# An antibody Fv against a RelE/ParE family toxin

The target was a bacterial type II toxin-antitoxin system RelE/ParE family toxin.

Target sequence: MVLFVVMGKSRKKVPAVFYRSDSGSEPVREWLLACAVEDRKSIGADIKTVEFGWPVGMPVCRPMKDGLYEVRTNLTDKRIARVLFCFHDGNMVLLHGFIKKSQKTPKPDLDLAKKRKKEVENG

Starting Fv, with VH and VL each numbered sequentially: VH: QVQLVQSGAEVKKPGSSVKVSCKASGYTFDHGFISWVRQAPGQGLEYLGYIFPATGNINYNDKFKGRVTITADKSTSTAYMELSSLRSEDTAVYYCAREDPELLDEYTYVWGQGTMVTVSS VL: DVVMTQSPLSLPVTLGQPASISCRSSQSLLDSNGANEFYWFQQRPGQSPRRLIYKSSNRDSGVPDRFSGSGSGTDFTLKISRVEAEDVGVYYCMQNLYLDETFGQGTKLEIK

Modelled complex:
């Protein structure tokens, strides 16, 4: 408490960080770089909305089960980008990104995010 | 490509208020910060506050507590800064600035042309 | 508030010679992803400020390559490899990792 004034308040409500695997890869960063520039910018804008405005609900952010959350971005041709994340040590950790036309999060994508969440928590 | 156009110069009396507008074009208004910064003649840059229109989050510099009001109108892509209880020390050029924080791409930071506010009796 | 301290405050330079401006932050400006939320702005006489360098070392679009930024954490430097007449103006460092956003005092670059 004594240091509250000295520490300053961060402009970000919850900073976004990329999940990093044991090999040092950052799958969400790599996935974003592989997206078309227009798609990457749209997805980034919604992630930033969560970073700077948390708490944020639908239509931008959907809570999931077991401490997972999903940033949702409407793209052209009725595609929806999804970025699954969790909170850890005061950050939103970006676990897995994908683009589907379906409203439901496919089980393989959910399972991968759960696996990565456990790695972040044990790490 | 991003452009910010501010309202014209104003001459005000002490004790009155001024409201400066900042109209944005060429980008998505909601997903960036609109910050306000002033510069008294011959002086440096002084931050007043910001608004993040996507969420409505606002920050005011403690130095100006209670005198600054920042708002945004998404339908017209326009931000406003109002400074009340004007003093001669508030004579300055008032700038708006747009920051589009990006995760991976080039970071955009653009300034308006400035609005001269002169406070004199 | 995070204090940004520039040095020097006045910088007379001979045309064609290098120039160097330092900025020190009272707190580390590294964010959670290892990027410095630190920026350099140039204000030519009678003009609005313009961004030169973002995230400590990246040149903004249209900024000549004679401008470079370096440093991390608390200590940052702007260098101009060969000063030209158009470089006259005031240079400001800025941080926006912490509220409130803060600027250095400015460094006035002049041609001797």
């Amino acid at each position: 408490m004594v240091l509250f004034v000295v520490m300053g308040k961060s402009r970000k409500k919850v900073p976004a960080v990329f999940y990093r695997s044991d090999s040092g890869s950052e799958p969400v960063r790599e996935w974003l770089l592989a997206c078309a520039v227009e798609d990457r910018k749209s997805i980034g804008a919604d992630i930033k909305t969560v970073e700077f405005g948390w708490p944020v609900g639908m239509p931008v952010c959907r809570p999931m089960k077991d401490g997972l959350y999903e940033v949702r971005t409407n793209l052209t041709d009725k595609r929806i980008a999804r970025v699954l994340f969790c909170f850890h040590d005061g950050n939103m950790v970006l676990l897995h990104g994908f683009i589907k036309k379906s409203q439901k999060t496919p089980k393989p994508d959910l399972d991968l995010a759960k696996k990565r969440k456990k790695e972040v928590e044990n790490g | 490509q991003v452009q910010l156009v501010q309202s014209g110069a104003e001459v005000k009396k002490p004790g009155s208020s001024v409201k400066v507008s900042c109209k944005a074009s060429g980008y998505t208004f909601d997903h960036g910060f609109i910050s306000w910064v002033r510069q008294a003649p011959g002086q440096g840059l002084e931050y007043l506050g910001y608004i993040f229109p996507a969420t409505g989050n606002i920050n005011y510099n403690d130095k100006f507590k209670g005198r600054v009001t920042i708002t945004a109108d998404k339908s017209t892509s326009t931000a406003y800064m109002e400074l009340s209880s004007l003093r001669s020390e508030d004579t300055a050029v008032y700038y708006c600035a747009r920051e589009d924080p990006e995760l991976l791409d080039e970071y955009t930071y653009v300034w308006g042309q400035g609005t001269m506010v002169t406070v004199s009796s | 508030d995070v204090v940004m301290t520039q040095s020097p405050l006045s910088l007379p330079v001979t045309l064609g010679q290098p120039a160097s401006i330092s900025c020190r932050s009272s707190q580390s400006l590294l964010d959670s992803n290892g990027a410095n939320e630190f920026y350099w702005f140039q204000q030519r006489p009678g003009q609005s400020p313009r961004r030169l360098i973002y995230k400590s070392s990246n040149r903004d679009s249209g900024v000549p390559d004679r401008f470079s930024g370096s440093g991390s954490g608390t200590d940052f430097t702007l260098k101009i490899s060969r000063v030209e007449a158009e470089d006259v103006g005031v240079y400001y460092c800025m941080q926006n990792l912490y509220l409130d956003e803060t600027f250095g005092q400015g460094t006035k670059l002049e041609i001797k």

All structures and binding outcomes described here were computed, not measured.

## The VH loops and the target helices

The first variant changed VH threonine 55 to serine, VH glutamate 102 to aspartate, VL glutamate 37 to aspartate and VL asparagine 96 to tyrosine. The originals touched target Gly53, Lys48, Lys12 (faintly) and Arg11, respectively. The variant was predicted to engage the target about as strongly as its parent, the starting design, which was retained. VH Asp102 switched to target Arg40, and VH Asp100 paired with target Lys41, perhaps offsetting the lost salt bridge between VH Glu99 and target Arg11.

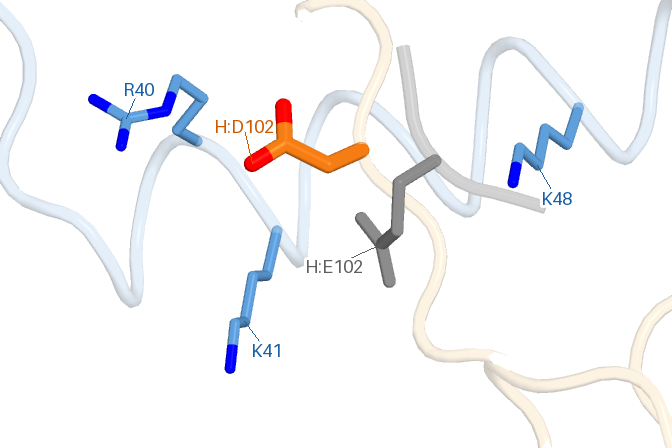
VH glutamate 102 (gray) to aspartate (orange), with target Arg40, Lys41 and Lys48 in blue. Each close-up shows one of several predicted models, with close polar atoms joined by dashes; the text follows the consensus of the predictions, so the two can differ.

Next came VH histidine 31 to phenylalanine, VH leucine 104 to methionine and VL asparagine 33 to tyrosine. The histidine rested on target Ala45, the leucine sat among target Phe18, Arg29, Leu32, Leu33 and Arg40, and the asparagine hydrogen-bonded to the target's Ala16 backbone. Engineered into the parent, these mutations greatly loosened predicted binding. The complex could not be modelled reliably, leaving the cause open.

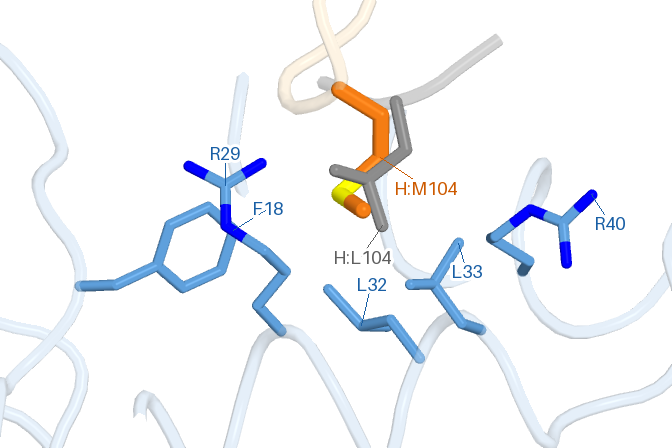
VH leucine 104 to methionine, among target Phe18, Leu32 and Leu33.

In VH, phenylalanine 33 went to tryptophan, tyrosine 50 to arginine, phenylalanine 52 to tyrosine and leucine 103 to isoleucine. Between them, the aromatics had covered target Arg11, Thr49 and Phe52, while the leucine touched target Ile47. The prediction was no real gain or loss, so the parent stayed. VH Ile103 also reached target Leu32 and Gly44, possibly compensating for repulsion between VH Arg50 and target Arg11.

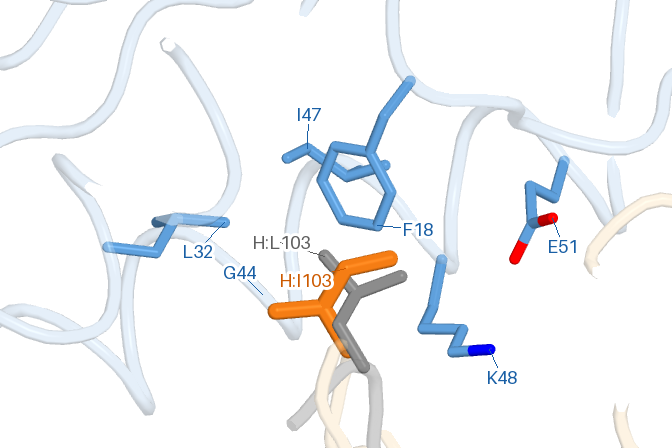
VH leucine 103 to isoleucine, near target Leu32, Gly44 and Ile47.

Another variant took VH proline 101 to glutamate, VH leucine 103 to lysine, VH leucine 104 to isoleucine and VL leucine 99 to serine. The proline lay against target Lys48 and Phe52, the VH leucines against the target's Ile47 and Leu32 patch, and the VL leucine along target Lys9 and Arg11. This variant was predicted to engage far less strongly than the parent. No dependable binding geometry emerged, though placing charges at nonpolar contacts was plausibly costly.

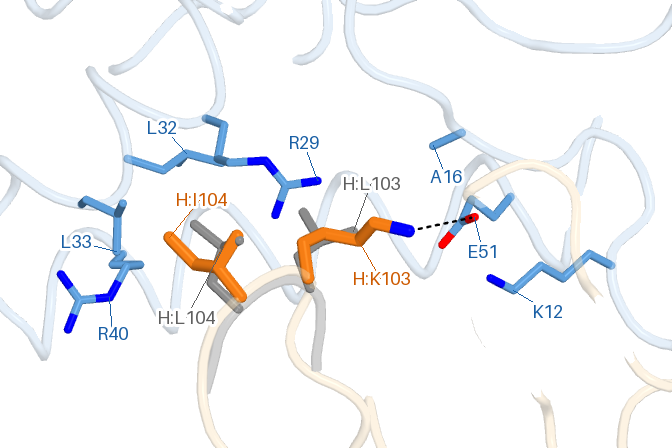
VH leucine 104 to isoleucine and leucine 103 to lysine, with target Leu32, Leu33 and Glu51.

## Around target Arg11 and the CDR-H3 tip

VH phenylalanine 52 to glutamine was paired with VL asparagine 96 to aspartate. The ring had covered target Thr49 and Phe52, and the asparagine had a backbone hydrogen bond with target Arg11. Built into the parent, the pair loosened computed binding. The aspartate exchanged that bond for a salt bridge, and the glutamine lost target Thr49. The charge pair apparently did not repay those losses.

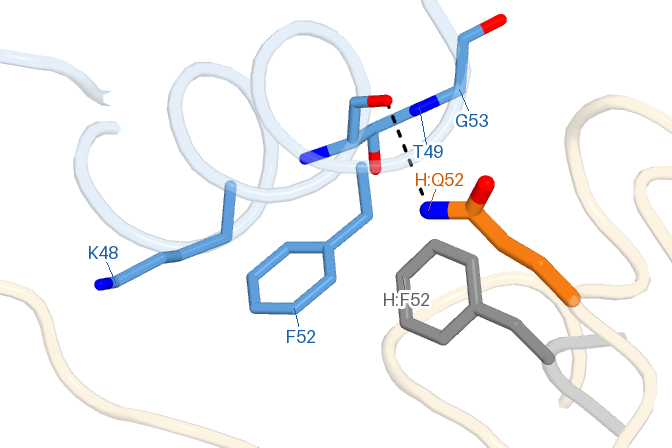
VH phenylalanine 52 to glutamine, beside target Thr49 and Phe52.

VH tyrosine 50 to aspartate came with VH glutamate 102 to tyrosine, leucine 103 to asparagine and leucine 104 to aspartate. The old residues met target Arg11, Lys48, Ile47 and the Leu32 patch, respectively. This was one to drop, with far worse predicted binding. Its placement was uncertain, but polar replacements for both leucines probably sacrificed hydrophobic burial.

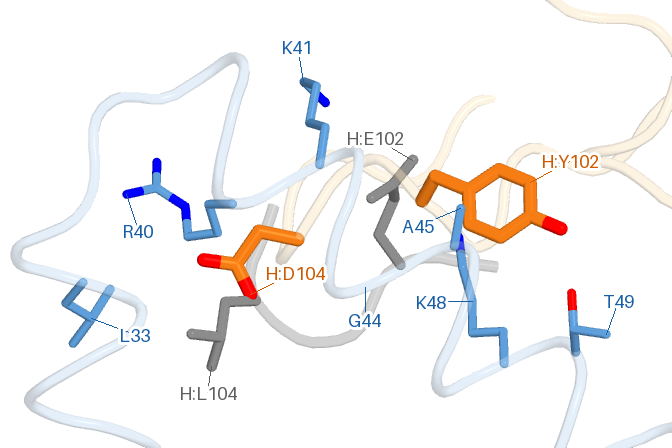
VH glutamate 102 to tyrosine and leucine 104 to aspartate, overlaid on the parent's pose near target Leu33, Arg40 and Lys48.

VH leucine 104, on the target's Leu32 patch, was then changed to phenylalanine, alongside VH tyrosine 109 to phenylalanine and VL glutamate 37 to leucine. The tyrosine had no persistent contact, and the glutamate grazed target Lys12. The modelled variant engaged less strongly than the parent. VH Phe104 kept the leucine's neighbours, but VH Phe33 lost target Arg11 and VL Asp31 lost its salt bridge to target Lys12, so the cost may have arisen away from the patch.

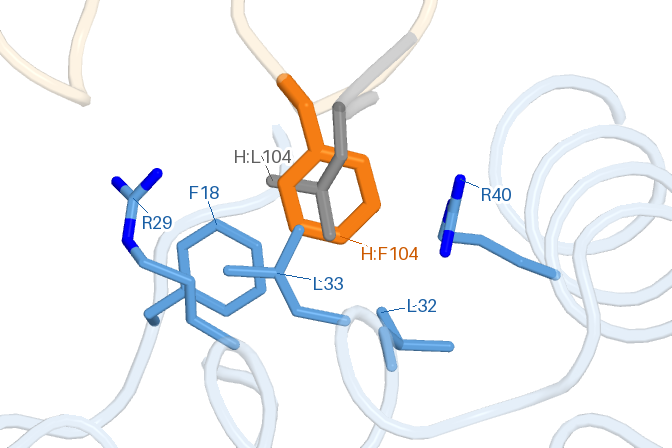
VH leucine 104 to phenylalanine, among target Phe18, Leu32 and Leu33.

The next mutations were VH histidine 31 to threonine, VH alanine 54 to serine and VL asparagine 96 to glutamate, at positions touching target Ala45, Thr49 (lightly) and Arg11. Introduced into the parent, they sharply loosened predicted binding. The serine hydrogen-bonded to target Thr49 and the glutamate paired with target Arg11. However, the backbone bond at VL 96 and the bridge from VL Asp31 to target Lys12 disappeared, and these may have mattered more.

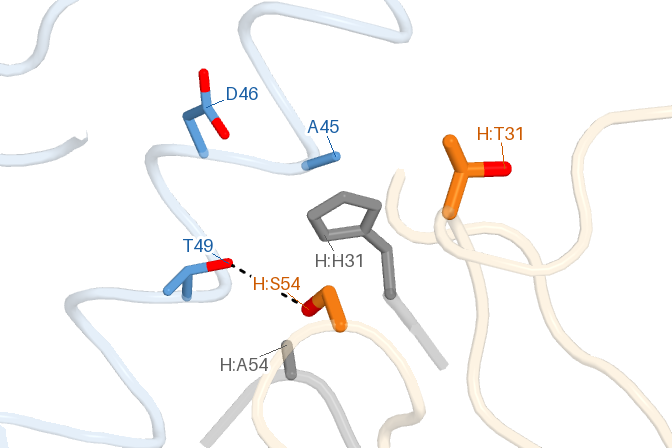
VH histidine 31 to threonine and alanine 54 to serine, with target Ala45, Asp46 and Thr49.

VH phenylalanine 52 to histidine and leucine 104 to methionine were combined with VL serine 32 to tryptophan and asparagine 33 to tyrosine. The VH residues had lain against the target helices, while the VL pair hydrogen-bonded to target Asn91 and Ala16. Drop this one: computed binding was far worse. Without a trustworthy model, crowding by the larger VL rings remained only a guess.

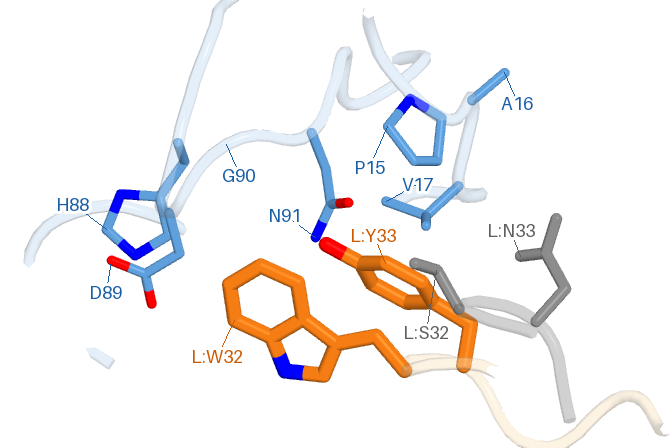
VL serine 32 to tryptophan and asparagine 33 to tyrosine, overlaid on the parent's pose near target Ala16, Val17 and Asn91.

## CDR-L3 and the target's N-terminal loop

VH proline 101, against target Lys48 and Phe52, went to aspartate, and VL leucine 97, bonded backbone to backbone with target Arg11, went to histidine. The variant was predicted to engage less strongly than the parent. The histidine kept the backbone bond, while the aspartate bridged to target Arg11 but gave up the proline's packing. Stripping water from a carboxylate may have cost more than the bridge returned.

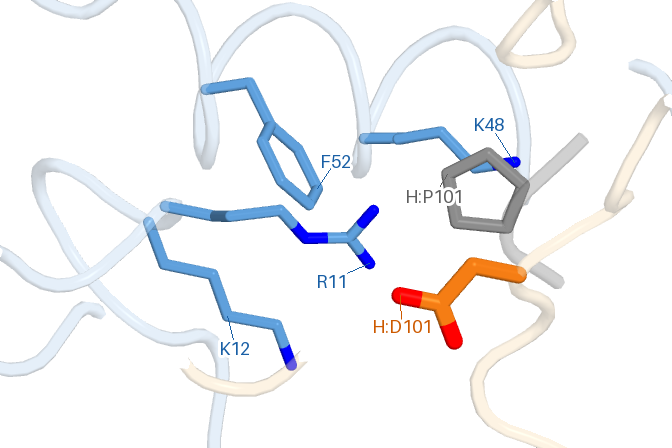
VH proline 101 to aspartate, with target Arg11, Lys48 and Phe52.

VL leucine 97 to histidine was then paired with VL leucine 99 to valine. The latter leucine shared a main-chain hydrogen bond with target Lys9 and leaned on target Arg11. Engineered into the parent, these mutations tightened predicted binding and were carried forward. Both positions kept their backbone bonds, the valine added packing against target Lys9, and VL Gln27 bonded to the target's Gly8 backbone. A β-branched residue favors an extended backbone, which may have suited this pairing.

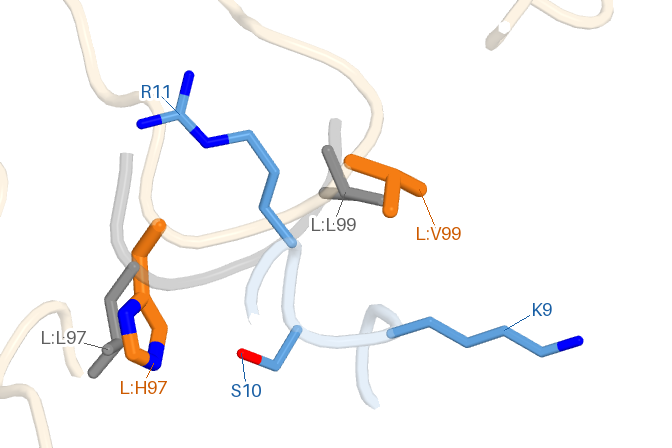
VL leucine 99 to valine and leucine 97 to histidine, along target Lys9, Ser10 and Arg11.

On this new parent, VH threonine 55 went to aspartate, VL serine 32 to valine and VL valine 99 to glutamine. The threonine touched target Gly53, the serine brushed target Pro15, Val17 and Asn91, and the valine met target Lys9 and Arg11. The variant was dropped, with far worse predicted binding. The glutamine kept its predecessor's contacts, the aspartate bonded to the target's Gly53 backbone, and VL Val32 settled against target Pro15 and Val17. CDR-H3 lost packing with target Lys41 and Gly44, but that hardly explained so large a fall.

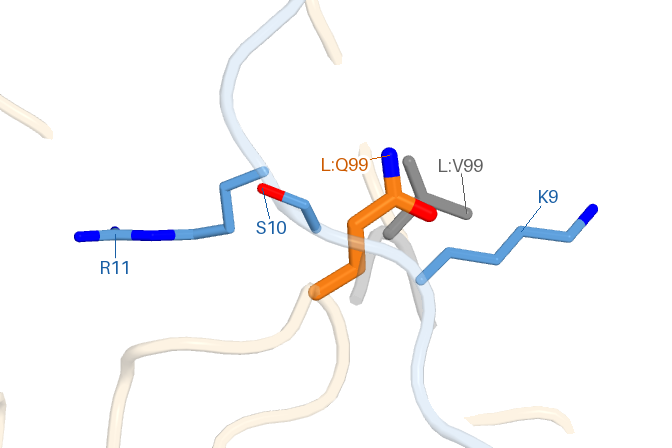
VL valine 99 to glutamine, beside target Lys9, Ser10 and Arg11.

## Target Lys48, Arg40 and the CDR-L1 edge

VH asparagine 57 to glutamine and proline 101 to valine accompanied VL glutamate 37 to histidine and asparagine 96 to threonine. In the parent, these positions respectively contacted the target's Phe52 backbone, Lys48 and Phe52, Lys12 (now by a salt bridge), and Arg11. The variant was predicted to engage more strongly and became the parent. The threonine kept the backbone bond and added another hydrogen bond to target Arg11, while VH Val101 and His31 made backbone bonds with target Lys48. These gains perhaps outweighed the fainter contacts of VH Gln57 and VL His37.

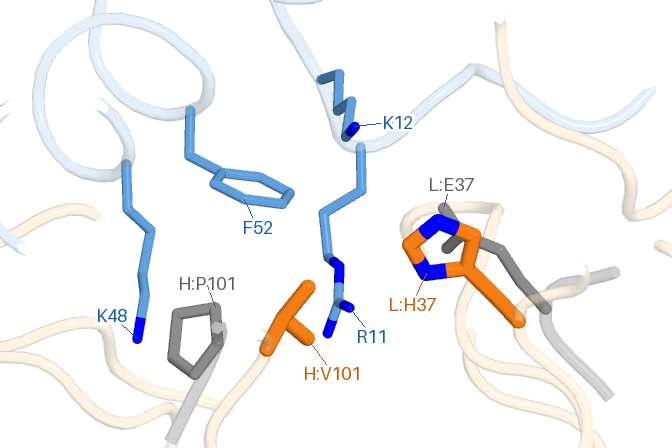
VH proline 101 to valine and VL glutamate 37 to histidine, with target Arg11, Lys12, Lys48 and Phe52.

Next were VH phenylalanine 33 to leucine, phenylalanine 52 to tyrosine and aspartate 105 to glutamate, plus VL threonine 96 to glutamine. The rings had covered target Arg11, Lys48 and Phe52, the aspartate paired with target Arg40, and the threonine held target Arg11. Placed in the parent, the mutations greatly loosened modelled binding. The tyrosine bonded to target Ala45 and Thr49, but the glutamate found no partner. VH Leu33 and Tyr50 no longer touched target Arg11, and backbone bonds with target Arg11 and Lys48 were lost, a likely source of the damage.

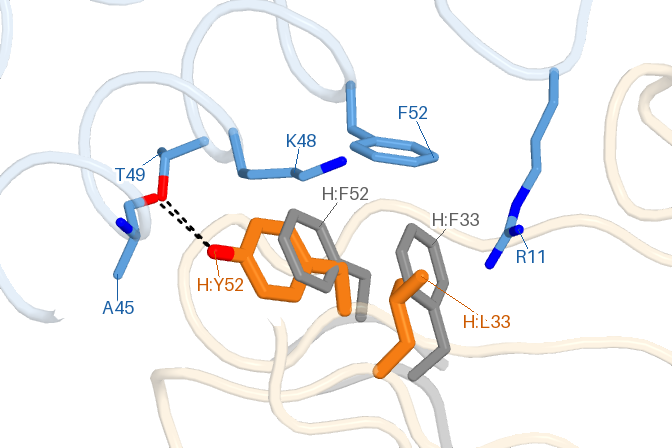
VH phenylalanine 52 to tyrosine and phenylalanine 33 to leucine, with target Arg11, Ala45, Thr49 and Phe52.

VH aspartate 105, the partner of target Arg40, went to glycine, with VL serine 32 to valine and VL aspartate 60 to alanine. The serine skimmed target Pro15, Val17 and Asn91, and the VL aspartate had no lasting contact. This was a keeper, predicted to bind better than the parent. The valine rested on target Val17 and VH Asp100 paired with target Lys48, although contacts with target Arg40 were lost. Glycine may have let CDR-H3 resettle. The valine, also present in a much poorer variant, could not be credited alone.

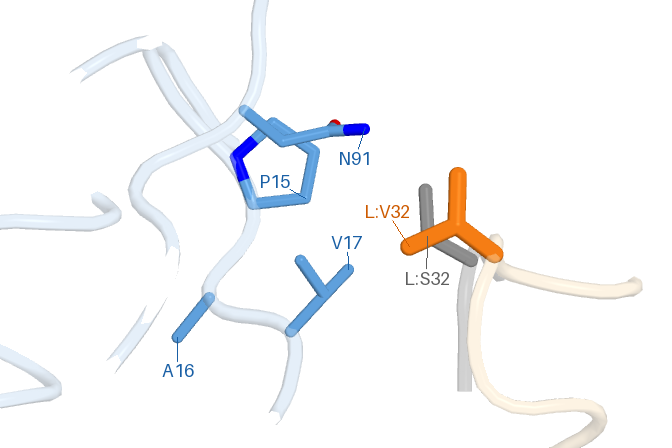
VL serine 32 to valine, near target Pro15, Val17 and Asn91.

## The whole interface

That variant was the best overall, with a confidently modelled interface and far better predicted binding than the start. It carried VH Gln57, Val101 and Gly105, and VL Val32, His37, Ala60, Thr96, His97 and Val99.

Final sequence: VH: QVQLVQSGAEVKKPGSSVKVSCKASGYTFDHGFISWVRQAPGQGLEYLGYIFPATGQINYNDKFKGRVTITADKSTSTAYMELSSLRSEDTAVYYCAREDVELLGEYTYVWGQGTMVTVSS VL: DVVMTQSPLSLPVTLGQPASISCRSSQSLLDVNGANHFYWFQQRPGQSPRRLIYKSSNRASGVPDRFSGSGSGTDFTLKISRVEAEDVGVYYCMQTHYVDETFGQGTKLEIK

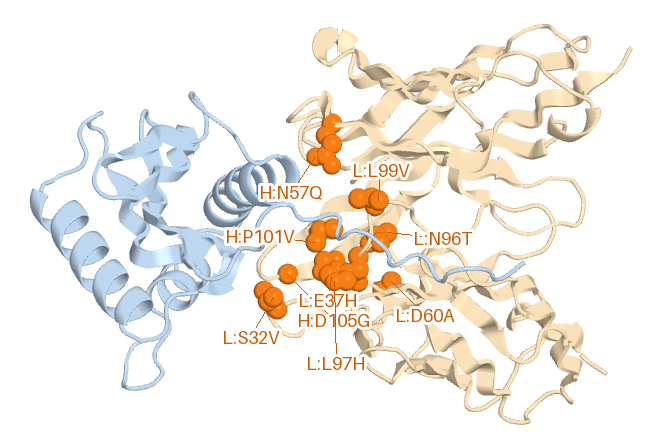
The final complex, with the target pale blue, the binder pale orange and side chains differing from the start as orange spheres.

Because mutations always came in groups, preferences at single positions are inferences. The predictions favor surrounding target Arg11 with aromatics at VH 33 and 50 and the acid VH Glu99, while VL His97 and a compact VL Val99 pair with the target loop's backbone. At VL 96 they favor a neutral residue, such as threonine, that preserves the backbone bond to target Arg11. Aspartate, glutamate and glutamine each lost it, in variants predicted to bind worse.

On the helices, the predictions favor an aromatic at VH 52, aliphatic residues at VH 101 and 103, and leucine at VH 104, where every replacement accompanied a poorer result. They also favor keeping VH Asp100 paired with target Lys48, VL Asp31 with target Lys12, and VL Asn33 with the target's Ala16 backbone, whereas the bridge to target Arg40 was dispensable. They argue against charges at VH 101, 103 and 104, bulky rings at VL 32 and 33, and extra acids that reach target Arg11 at the expense of packing or backbone hydrogen bonds.